The target is GTP cyclohydrolase from Mycolicibacterium, and the stretch shown may be only one domain of it. Enzymes of this name act on the nucleotide GTP. Everything that follows, structures and outcomes alike, comes from a model's calculations and not from the bench, so whether any of these binders really binds is unknown.

Target sequence: MHHVLTITYTQPIEVVDQTRPAHIDWVKAQIDAGKLLLAGRQETGAGGILVTSDIEPADVEAMIATDPYLLAGVAEYDRVGFNAGLRGPGL

The binder is a nanobody, a single antibody domain that reaches its target mainly through three variable loops: CDR1, CDR2 and CDR3. Residues are numbered sequentially along each chain as shown.

Starting binder: EVQLVESGGGLVQPGGSLRLSCAASGRDIRLVQIGWFRQAPGKGRELVASISYIGDPTYYPDSVEGRFTISRDNAKRMVYLQMNSLRAEDTAVYYCAATEKLRRGQFQPYWGQGTQVTVSS

Folding the sequences together gives this model.
Amino acid sequence: MHHVLTITYTQPIEVVDQTRPAHIDWVKAQIDAGKLLLAGRQETGAGGILVTSDIEPADVEAMIATDPYLLAGVAEYDRVGFNAGLRGPGL
Amino acid sequence: EVQLVESGGGLVQPGGSLRLSCAASGRDIRLVQIGWFRQAPGKGRELVASISYIGDPTYYPDSVEGRFTISRDNAKRMVYLQMNSLRAEDTAVYYCAATEKLRRGQFQPYWGQGTQVTVSS
Repeated sequence: MHHVLTITYTQPIEVVDQTRPAHIDWVKAQIDAGKLLLAGRQETGAGGILVTSDIEPADVEAMIATDPYLLAGVAEYDRVGFNAGLRGPGL
Repeated sequence: EVQLVESGGGLVQPGGSLRLSCAASGRDIRLVQIGWFRQAPGKGRELVASISYIGDPTYYPDSVEGRFTISRDNAKRMVYLQMNSLRAEDTAVYYCAATEKLRRGQFQPYWGQGTQVTVSS
């Protein structure tokens, strides 16, 4: 199952930015481990979007739990899981 | 109702070592991530180490990698930060922080009061 993860900031951007370098390194590590396919900022500036590879819900929860943003208390996650019946090239 | 209490801060010379401790107390909860932040005067809080529930370190910034080591003892509800080869720029208040999982996708942060580390000749 793939998962769309919505990150919503719960603190002003100036506070979030203090932890942003660690979060970016964390995202890169999840991509390198094959857990994330895409990551980006919401166009509104209110947070981020992560799209996972085919991983189990428990593995998504374990991954989320290691995000530096949660440790810093600057963001919240929402998750929508889906079964990818169709794929674009390279996905 | 969950409390984090740091200890082990103090004054140390450049090149020296300190071991910080973070004791978790309060209701019996499972903390899924624990870490150390530091804040120097006039700066924001910087994450310097984090560790997962199962004891795998999950993050060090380049500024401390190879010098700082995070570890945890779940039986004692303790997390440690071993700081070696300390430099003047490591001078800061060090805060223990932790994350509790409440339910799917929902997490609660906790912060300690901080312990001062001063690296000075």

What does the site look like? It is mostly helix, with a greasy centre made of the target's I64, A65, L70, L71 and A72. Around that lie P21, A22 and P68, the acids D25 and E61, and a strand running from E76 to R79. In the starting model, the binder's F107 sits against I64, A65 and L70, while its K101 forms a salt bridge with E61. Y59 rests on A22 and D25, and the Q33 side chain hydrogen-bonds to the backbone of A65 and D67. The framework helps too: F37 and W111 cover A72, L47 meets A22 and P68, and the backbone of R45 hydrogen-bonds to Q18.

Now take the candidates one at a time, and guess before reading each answer.

The first candidate carries one mutation in CDR1. Is binding impaired by G35S?

Prediction: yes, severely impaired. The best design so far remains the start. G35 makes only slight contact with the target's L71, and with serine the model no longer settles on a trustworthy placement. Perhaps there is little room here for anything larger than glycine.

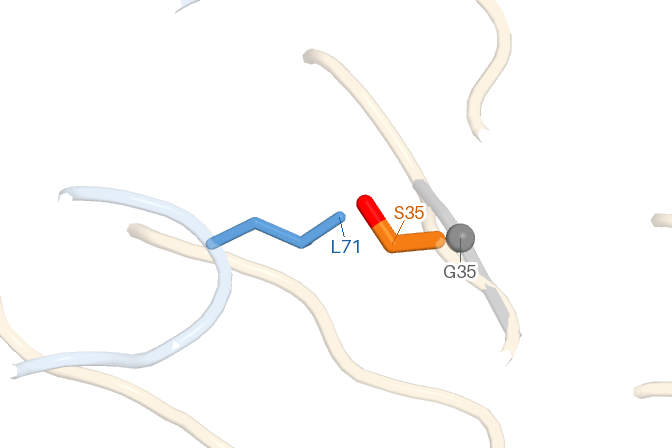
G35S beside the target's L71, with the old side chain in gray, the new one in orange and the target in blue. Here and below, any dashes link polar atoms that lie close in one sampled model; the text counts only contacts that most of the models share.

Move to CDR2. Is binding better after S52W, or not?

Prediction: not better; it's worse, so the start stands. S52 has no steady contact with the target. W52 does gain one, against T66, yet the candidate loses ground. The contacts don't explain why; a new contact is simply not always a gain.

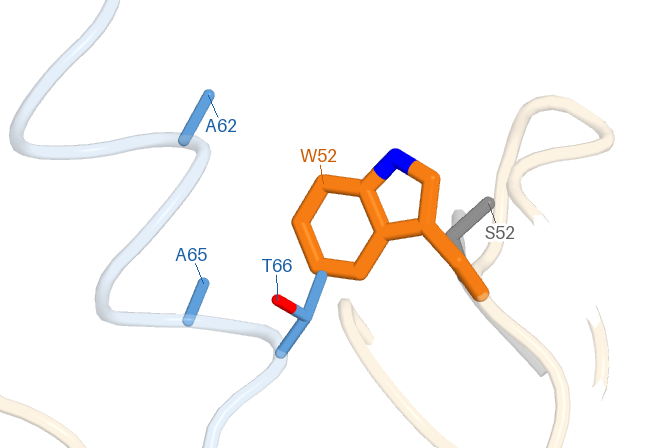
S52W, drawn with the target's A62, A65 and T66.

Same position, smaller change. Would S52N disrupt binding to the target?

Prediction: no, binding looks undisturbed, at about the same level, and the start is kept. N52 only grazes T66. One polar side chain replaces another at the edge of the interface, so a small effect is what one might expect.

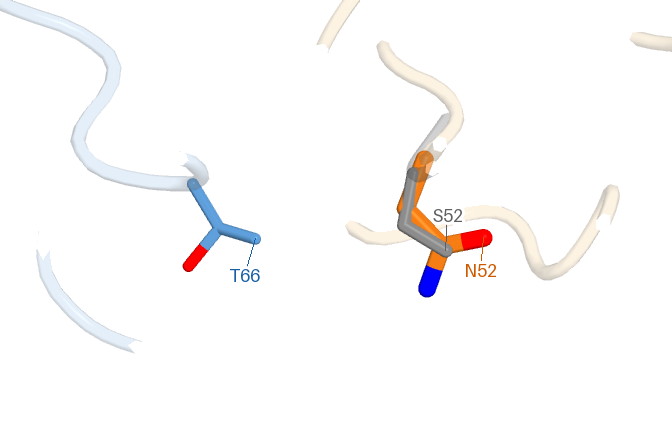
S52N, drawn with the target's T66.

The next candidate changes all three loops at once. Does Q33Y/Y59M/R104N/F107L favour binding or disfavour it?

Prediction: strongly disfavours it. The start is retained. The set replaces Q33 with its two backbone hydrogen bonds, Y59 on A22 and D25, R104 near E61, and F107 in the greasy centre. The binder can no longer be placed reliably, so no new contacts can be read, and the four mutations can't be told apart.

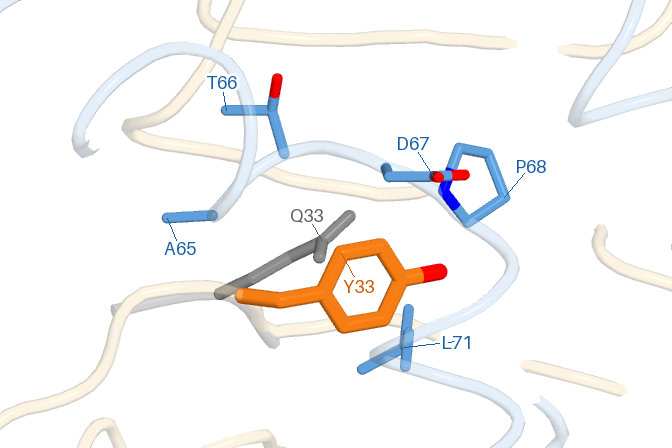
Q33Y, from the four-mutation candidate, drawn with the target's A65, T66, D67, P68 and L71.

Another foursome. Identify the impact of V32T/T58I/Y59D/F107Y on the binding strength of this binder.

Prediction: binding strength decreases, and the start stays in place. T32 keeps V32's contact with A65, and Y107 keeps I64 and L70 but not A65. T99 also gains contact with L70. D59, however, gives up A22 and D25 for a slight touch on P68. An acid facing the target's acidic D25 may be unwelcome, though the blame can't be assigned to one mutation.

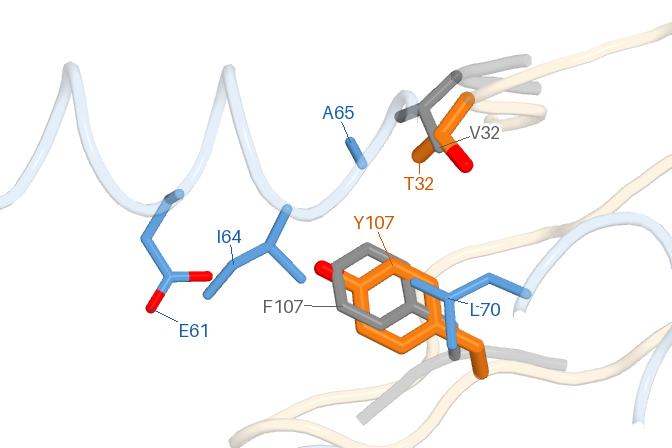
F107Y and V32T, drawn with the target's E61, I64, A65 and L70.

Four more, in CDR1 and CDR3. Does V32A/G105P/F107A/P109K reduce binding to the target?

Prediction: yes, it reduces it drastically, and the start is still the best design so far. The starting residues here touch A65 (V32), I64, A65 and L70 (F107) and G73 (P109), while G105 hydrogen-bonds to E61 through its backbone. The model finds no dependable arrangement for the replacement set. Shrinking F107 to alanine removes much greasy surface, a plausible part of the loss, but only a part.

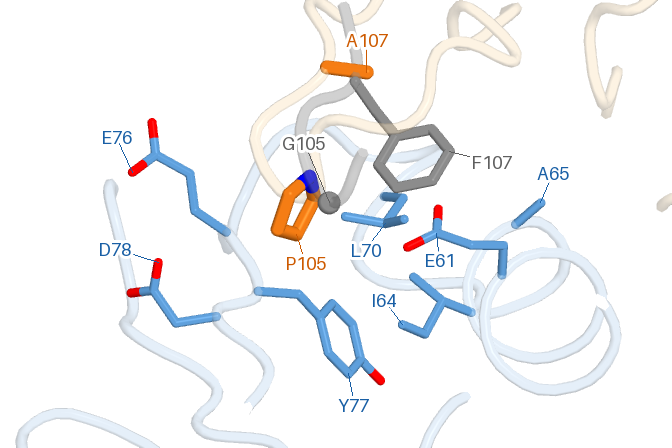
G105P and F107A, drawn with the target's E61, I64, A65, L70, E76, Y77 and D78.

A single change at the start of CDR3. Is binding impaired by A97P?

Prediction: yes, and heavily. The mutation is dropped. A97 is a small residue resting on the target's L71; with proline, the predicted placement becomes unreliable. Proline's rigid ring may not suit the backbone at this point.

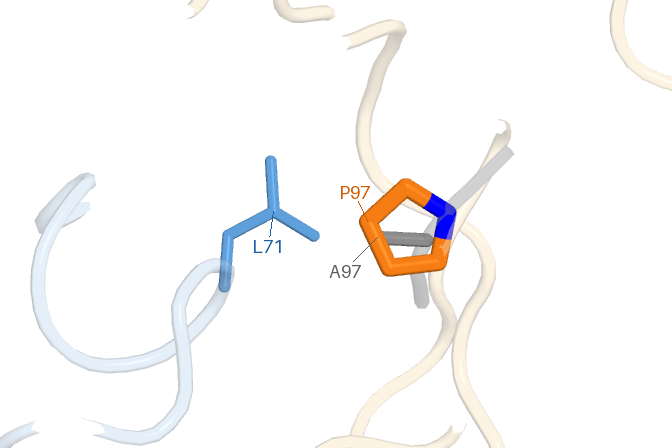
A97P, drawn with the target's L71.

Is binding better after G35V/Y59H/K101R/F107Y, or not?

Prediction: not better; it's far worse, and the start carries on. K101R keeps the positive charge that pairs with E61, and F107Y keeps an aromatic ring, so two of the changes look mild. Even so, the model can't commit to a pose. G35V again enlarges the glycine, a possible contributor, but nothing here isolates it.

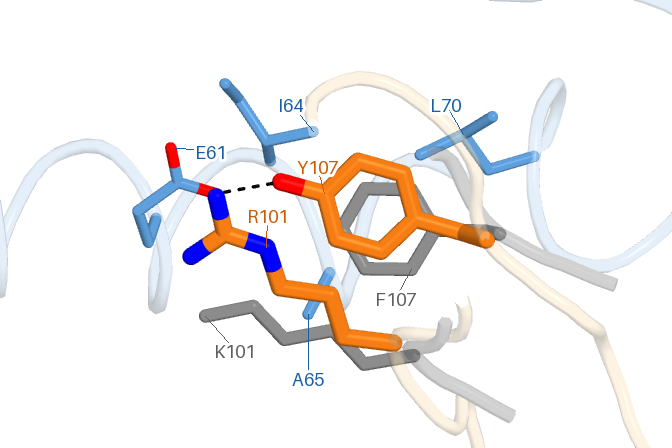
F107Y and K101R, drawn with the target's E61, I64, A65 and L70.

Now position 107 by itself. Would F107H disrupt binding to the target?

Prediction: yes, binding is weakened, and F107 stays. The phenylalanine touches I64, A65 and L70; H107 holds only L70. Histidine is smaller and more polar, which probably suits this greasy centre less well.

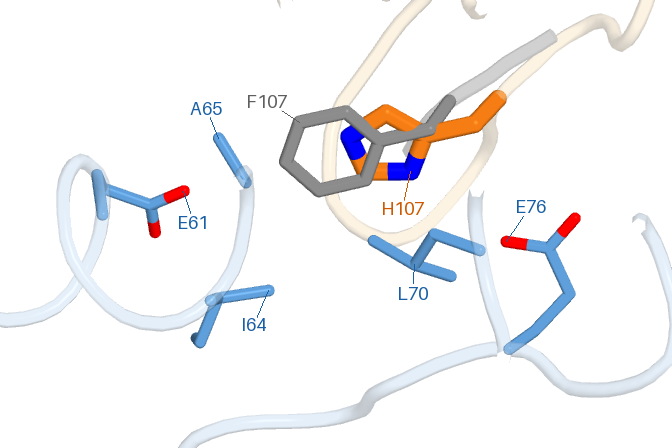
F107H, drawn with the target's E61, I64, A65, L70 and E76.

Another single change in CDR3. Does T99L favour binding or disfavour it?

Prediction: favours it, so T99L is carried forward. The side chain of T99 hydrogen-bonds to the backbone of L70. L99 gives that up and lies against the side chains of L70 and L71 instead. Greasy meeting greasy is a likely reason for the gain.

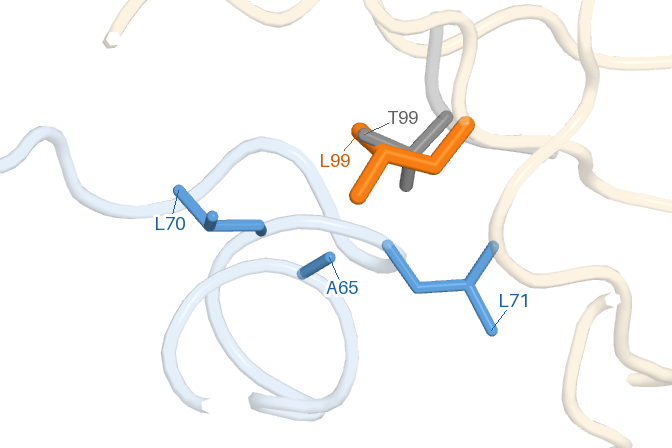
T99L, drawn with the target's A65, L70 and L71.

With L99 in place, return to CDR2. Identify the impact of Y59L on the binding strength of this binder.

Prediction: binding strength decreases, and Y59 is kept. The tyrosine covers A22 and D25, whereas L59 reaches only P68. Leucine has neither the aromatic ring nor the hydroxyl, and the smaller side chain probably covers less of this corner.

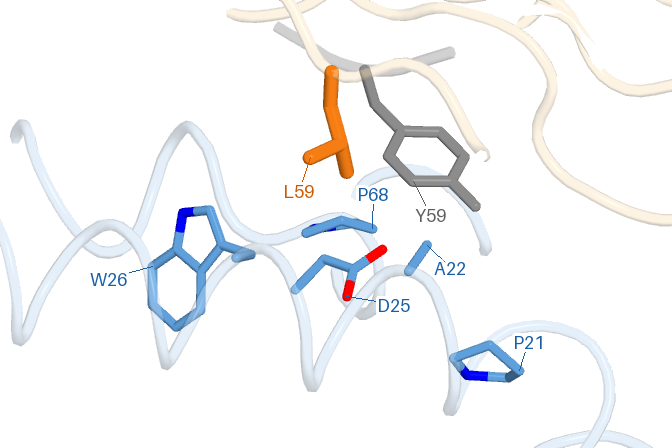
Y59L, drawn with the target's P21, A22, D25, W26 and P68.

Does G105L reduce binding to the target?

Prediction: no, it increases it. G105L joins T99L in the best design so far. The backbone hydrogen bond from position 105 to E61 survives, and the new side chain adds contact with E61, D78 and R79. One cost appears: the binder's R104 now lies close to the target's R79, like charge near like. The extra surface from leucine presumably outweighs it.

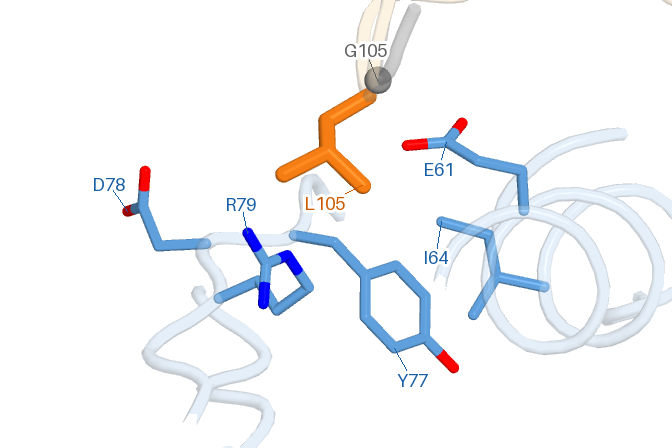
G105L, drawn with the target's E61, I64, Y77, D78 and R79.

A foursome again, one mutation in CDR2 and three in CDR3. Is binding impaired by S52N/Q106R/F107Y/P109T?

Prediction: not at all; it's enhanced, and all four are carried forward. R106 forms a salt bridge with D78 and hydrogen-bonds to the backbone of Y77, where Q106 had no steady contact. Y107 keeps F107's greasy contacts and adds a hydrogen bond to E61. The side chain of T109 hydrogen-bonds to the backbone of L70, L71 and G73, and Y59 gains a hydrogen bond to D25. In exchange, V32 loses A65 and Q33 loses both its hydrogen bonds. N52 still has no steady contact. The added polar pairings may explain the gain, but the four are untested singly here.

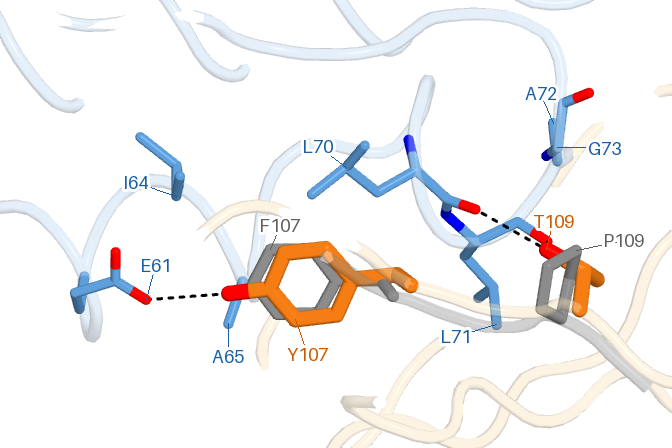
F107Y and P109T, drawn with the target's E61, I64, A65, L70, L71, A72 and G73.

Is the arginine itself essential? Is binding better after R106K, or not?

Prediction: not better; about unchanged, so R106 stays. K106 loses the salt bridge with D78 and the bond to Y77's backbone, leaving a faint contact with E76. The contacts would suggest a loss, and they don't explain why none is predicted. Lysine does keep the positive charge near an acidic stretch.

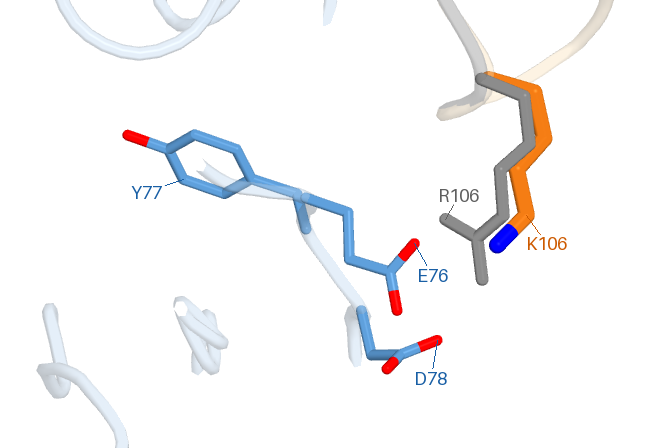
R106K, drawn with the target's E76, Y77 and D78.

Would A97P/L99R/L105Y/Y107W disrupt binding to the target?

Prediction: yes, binding is profoundly disrupted, and none of the four is kept. The candidate has no pose worth reading. It includes A97P, which also fares very badly alone, and L99R puts a charge where leucine meets L70 and L71. Either could matter; the set doesn't say how L105Y or Y107W would do separately.

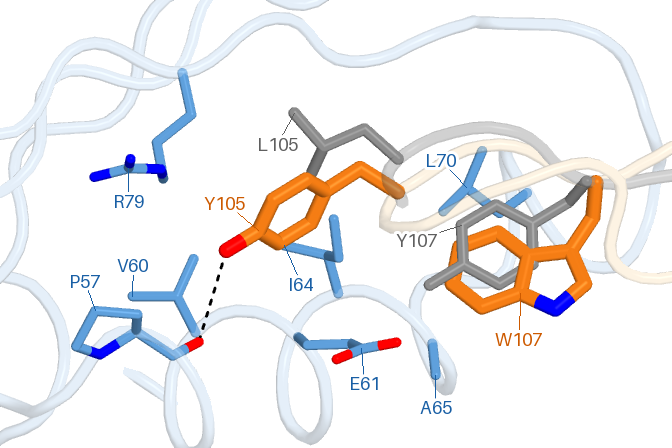
L105Y and Y107W, drawn with the target's P57, V60, E61, I64, A65, L70 and R79.

Position 97 once more. Does A97N favour binding or disfavour it?

Prediction: disfavours it, and A97 remains. N97 still touches L71 and even gains a hydrogen bond to its backbone. Meanwhile T109 loses its bonds to the backbone of L71 and G73. The larger, polar side chain may be disturbing its neighbour, so one bond arrives as two leave.

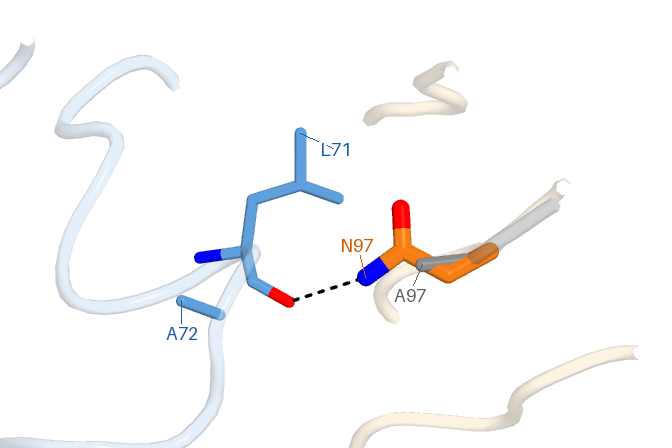
A97N, drawn with the target's L71 and A72.

If leucine works at 99, what about something bigger? Identify the impact of L99F on the binding strength of this binder.

Prediction: binding strength falls sharply, and L99 is retained. F99 reaches A65 as well as L70 and L71, but A97 loses L71 and Y107 loses A65. The bulkier ring probably crowds out its neighbours.

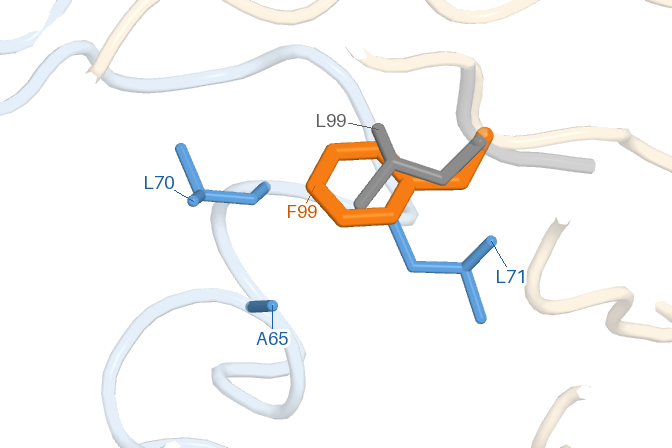
L99F, drawn with the target's A65, L70 and L71.

Does T109D reduce binding to the target?

Prediction: yes, it reduces it greatly, so T109 stays. The threonine's three backbone hydrogen bonds, to L70, L71 and G73, are no longer supported by a believable pose. A negative charge is probably costly beside this greasy stretch.

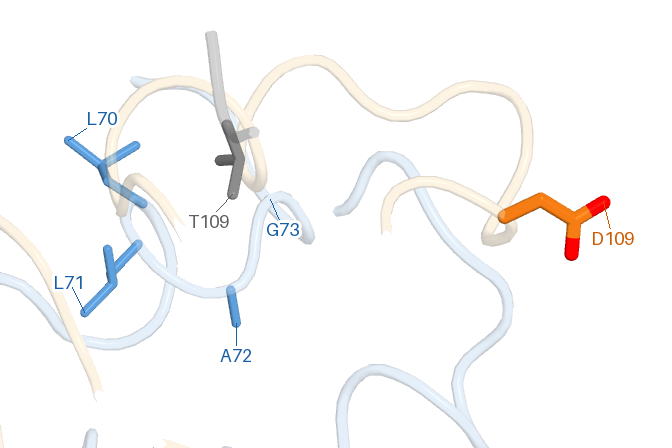
T109D, drawn with the target's L70, L71, A72 and G73.

One more foursome. Is binding impaired by Y59N/A97G/L105S/Y107R?

Prediction: yes, very badly, and the best design so far is unchanged. The set trims Y59 at A22 and D25, A97 at L71, and L105 at D78 and R79, and swaps the aromatic Y107 for a charged arginine. No convincing placement remains. Losing so much greasy and aromatic surface is a fair suspicion, with no single culprit identified.

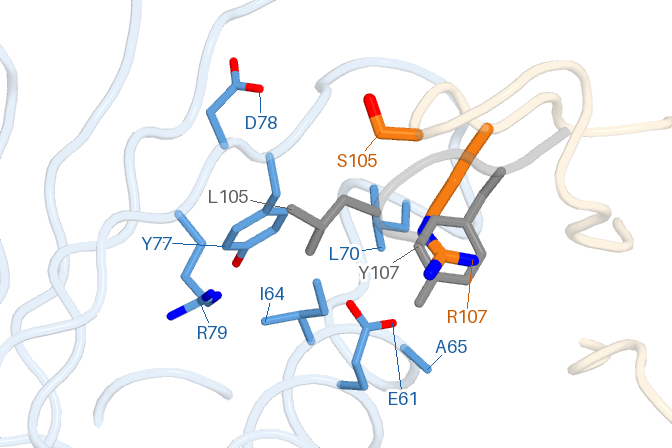
Y107R and L105S, drawn with the target's E61, I64, A65, L70, Y77, D78 and R79.

So which candidate finishes on top? It is the start plus T99L, then G105L, then S52N/Q106R/F107Y/P109T, and its predicted binding is far stronger than the start's.

Final binder: EVQLVESGGGLVQPGGSLRLSCAASGRDIRLVQIGWFRQAPGKGRELVASINYIGDPTYYPDSVEGRFTISRDNAKRMVYLQMNSLRAEDTAVYYCAALEKLRRLRYQTYWGQGTQVTVSS

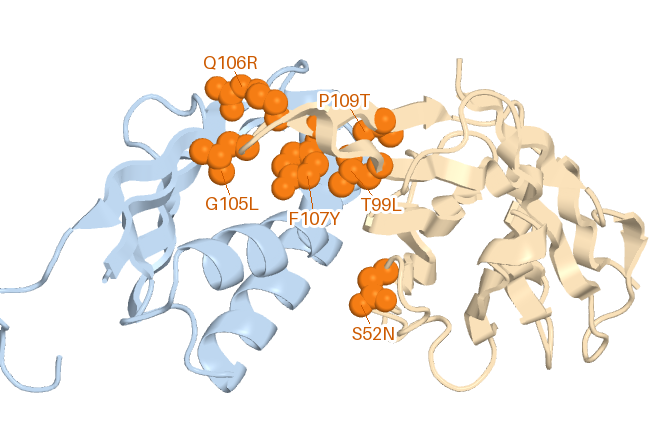
The whole final complex, with the target in pale blue, the binder in pale orange and the side chains that differ from the start as orange spheres.

What, then, does this target want from a binder? The predictions favor a greasy, close-fitting CDR3 over L70 and L71: leucine at 99, where phenylalanine is too much, and a small alanine at 97, where proline and asparagine both lose. Position 107 favors a large aromatic. Histidine alone is worse, and tyrosine appears in the final design but also in weaker sets, so its own share is unsettled. At 105, leucine earns its place by itself, reaching D78 and R79.

Around that core, polar partners help finish the job. K101 faces E61, and Y59 covers A22 and D25, a job leucine does less well. Threonine at 109 suits the backbone of L70, L71 and G73, though its gain came with other mutations; aspartate there is strongly disfavored. A positive charge at 106 sits near D78, with arginine and lysine predicted equal, so the salt bridge itself may matter little. G35 is best left as glycine, and position 52 gains nothing from tryptophan. Above all, avoid bulk or charge where the loop lies close to the greasy helix, and judge a new contact by what its neighbours lose.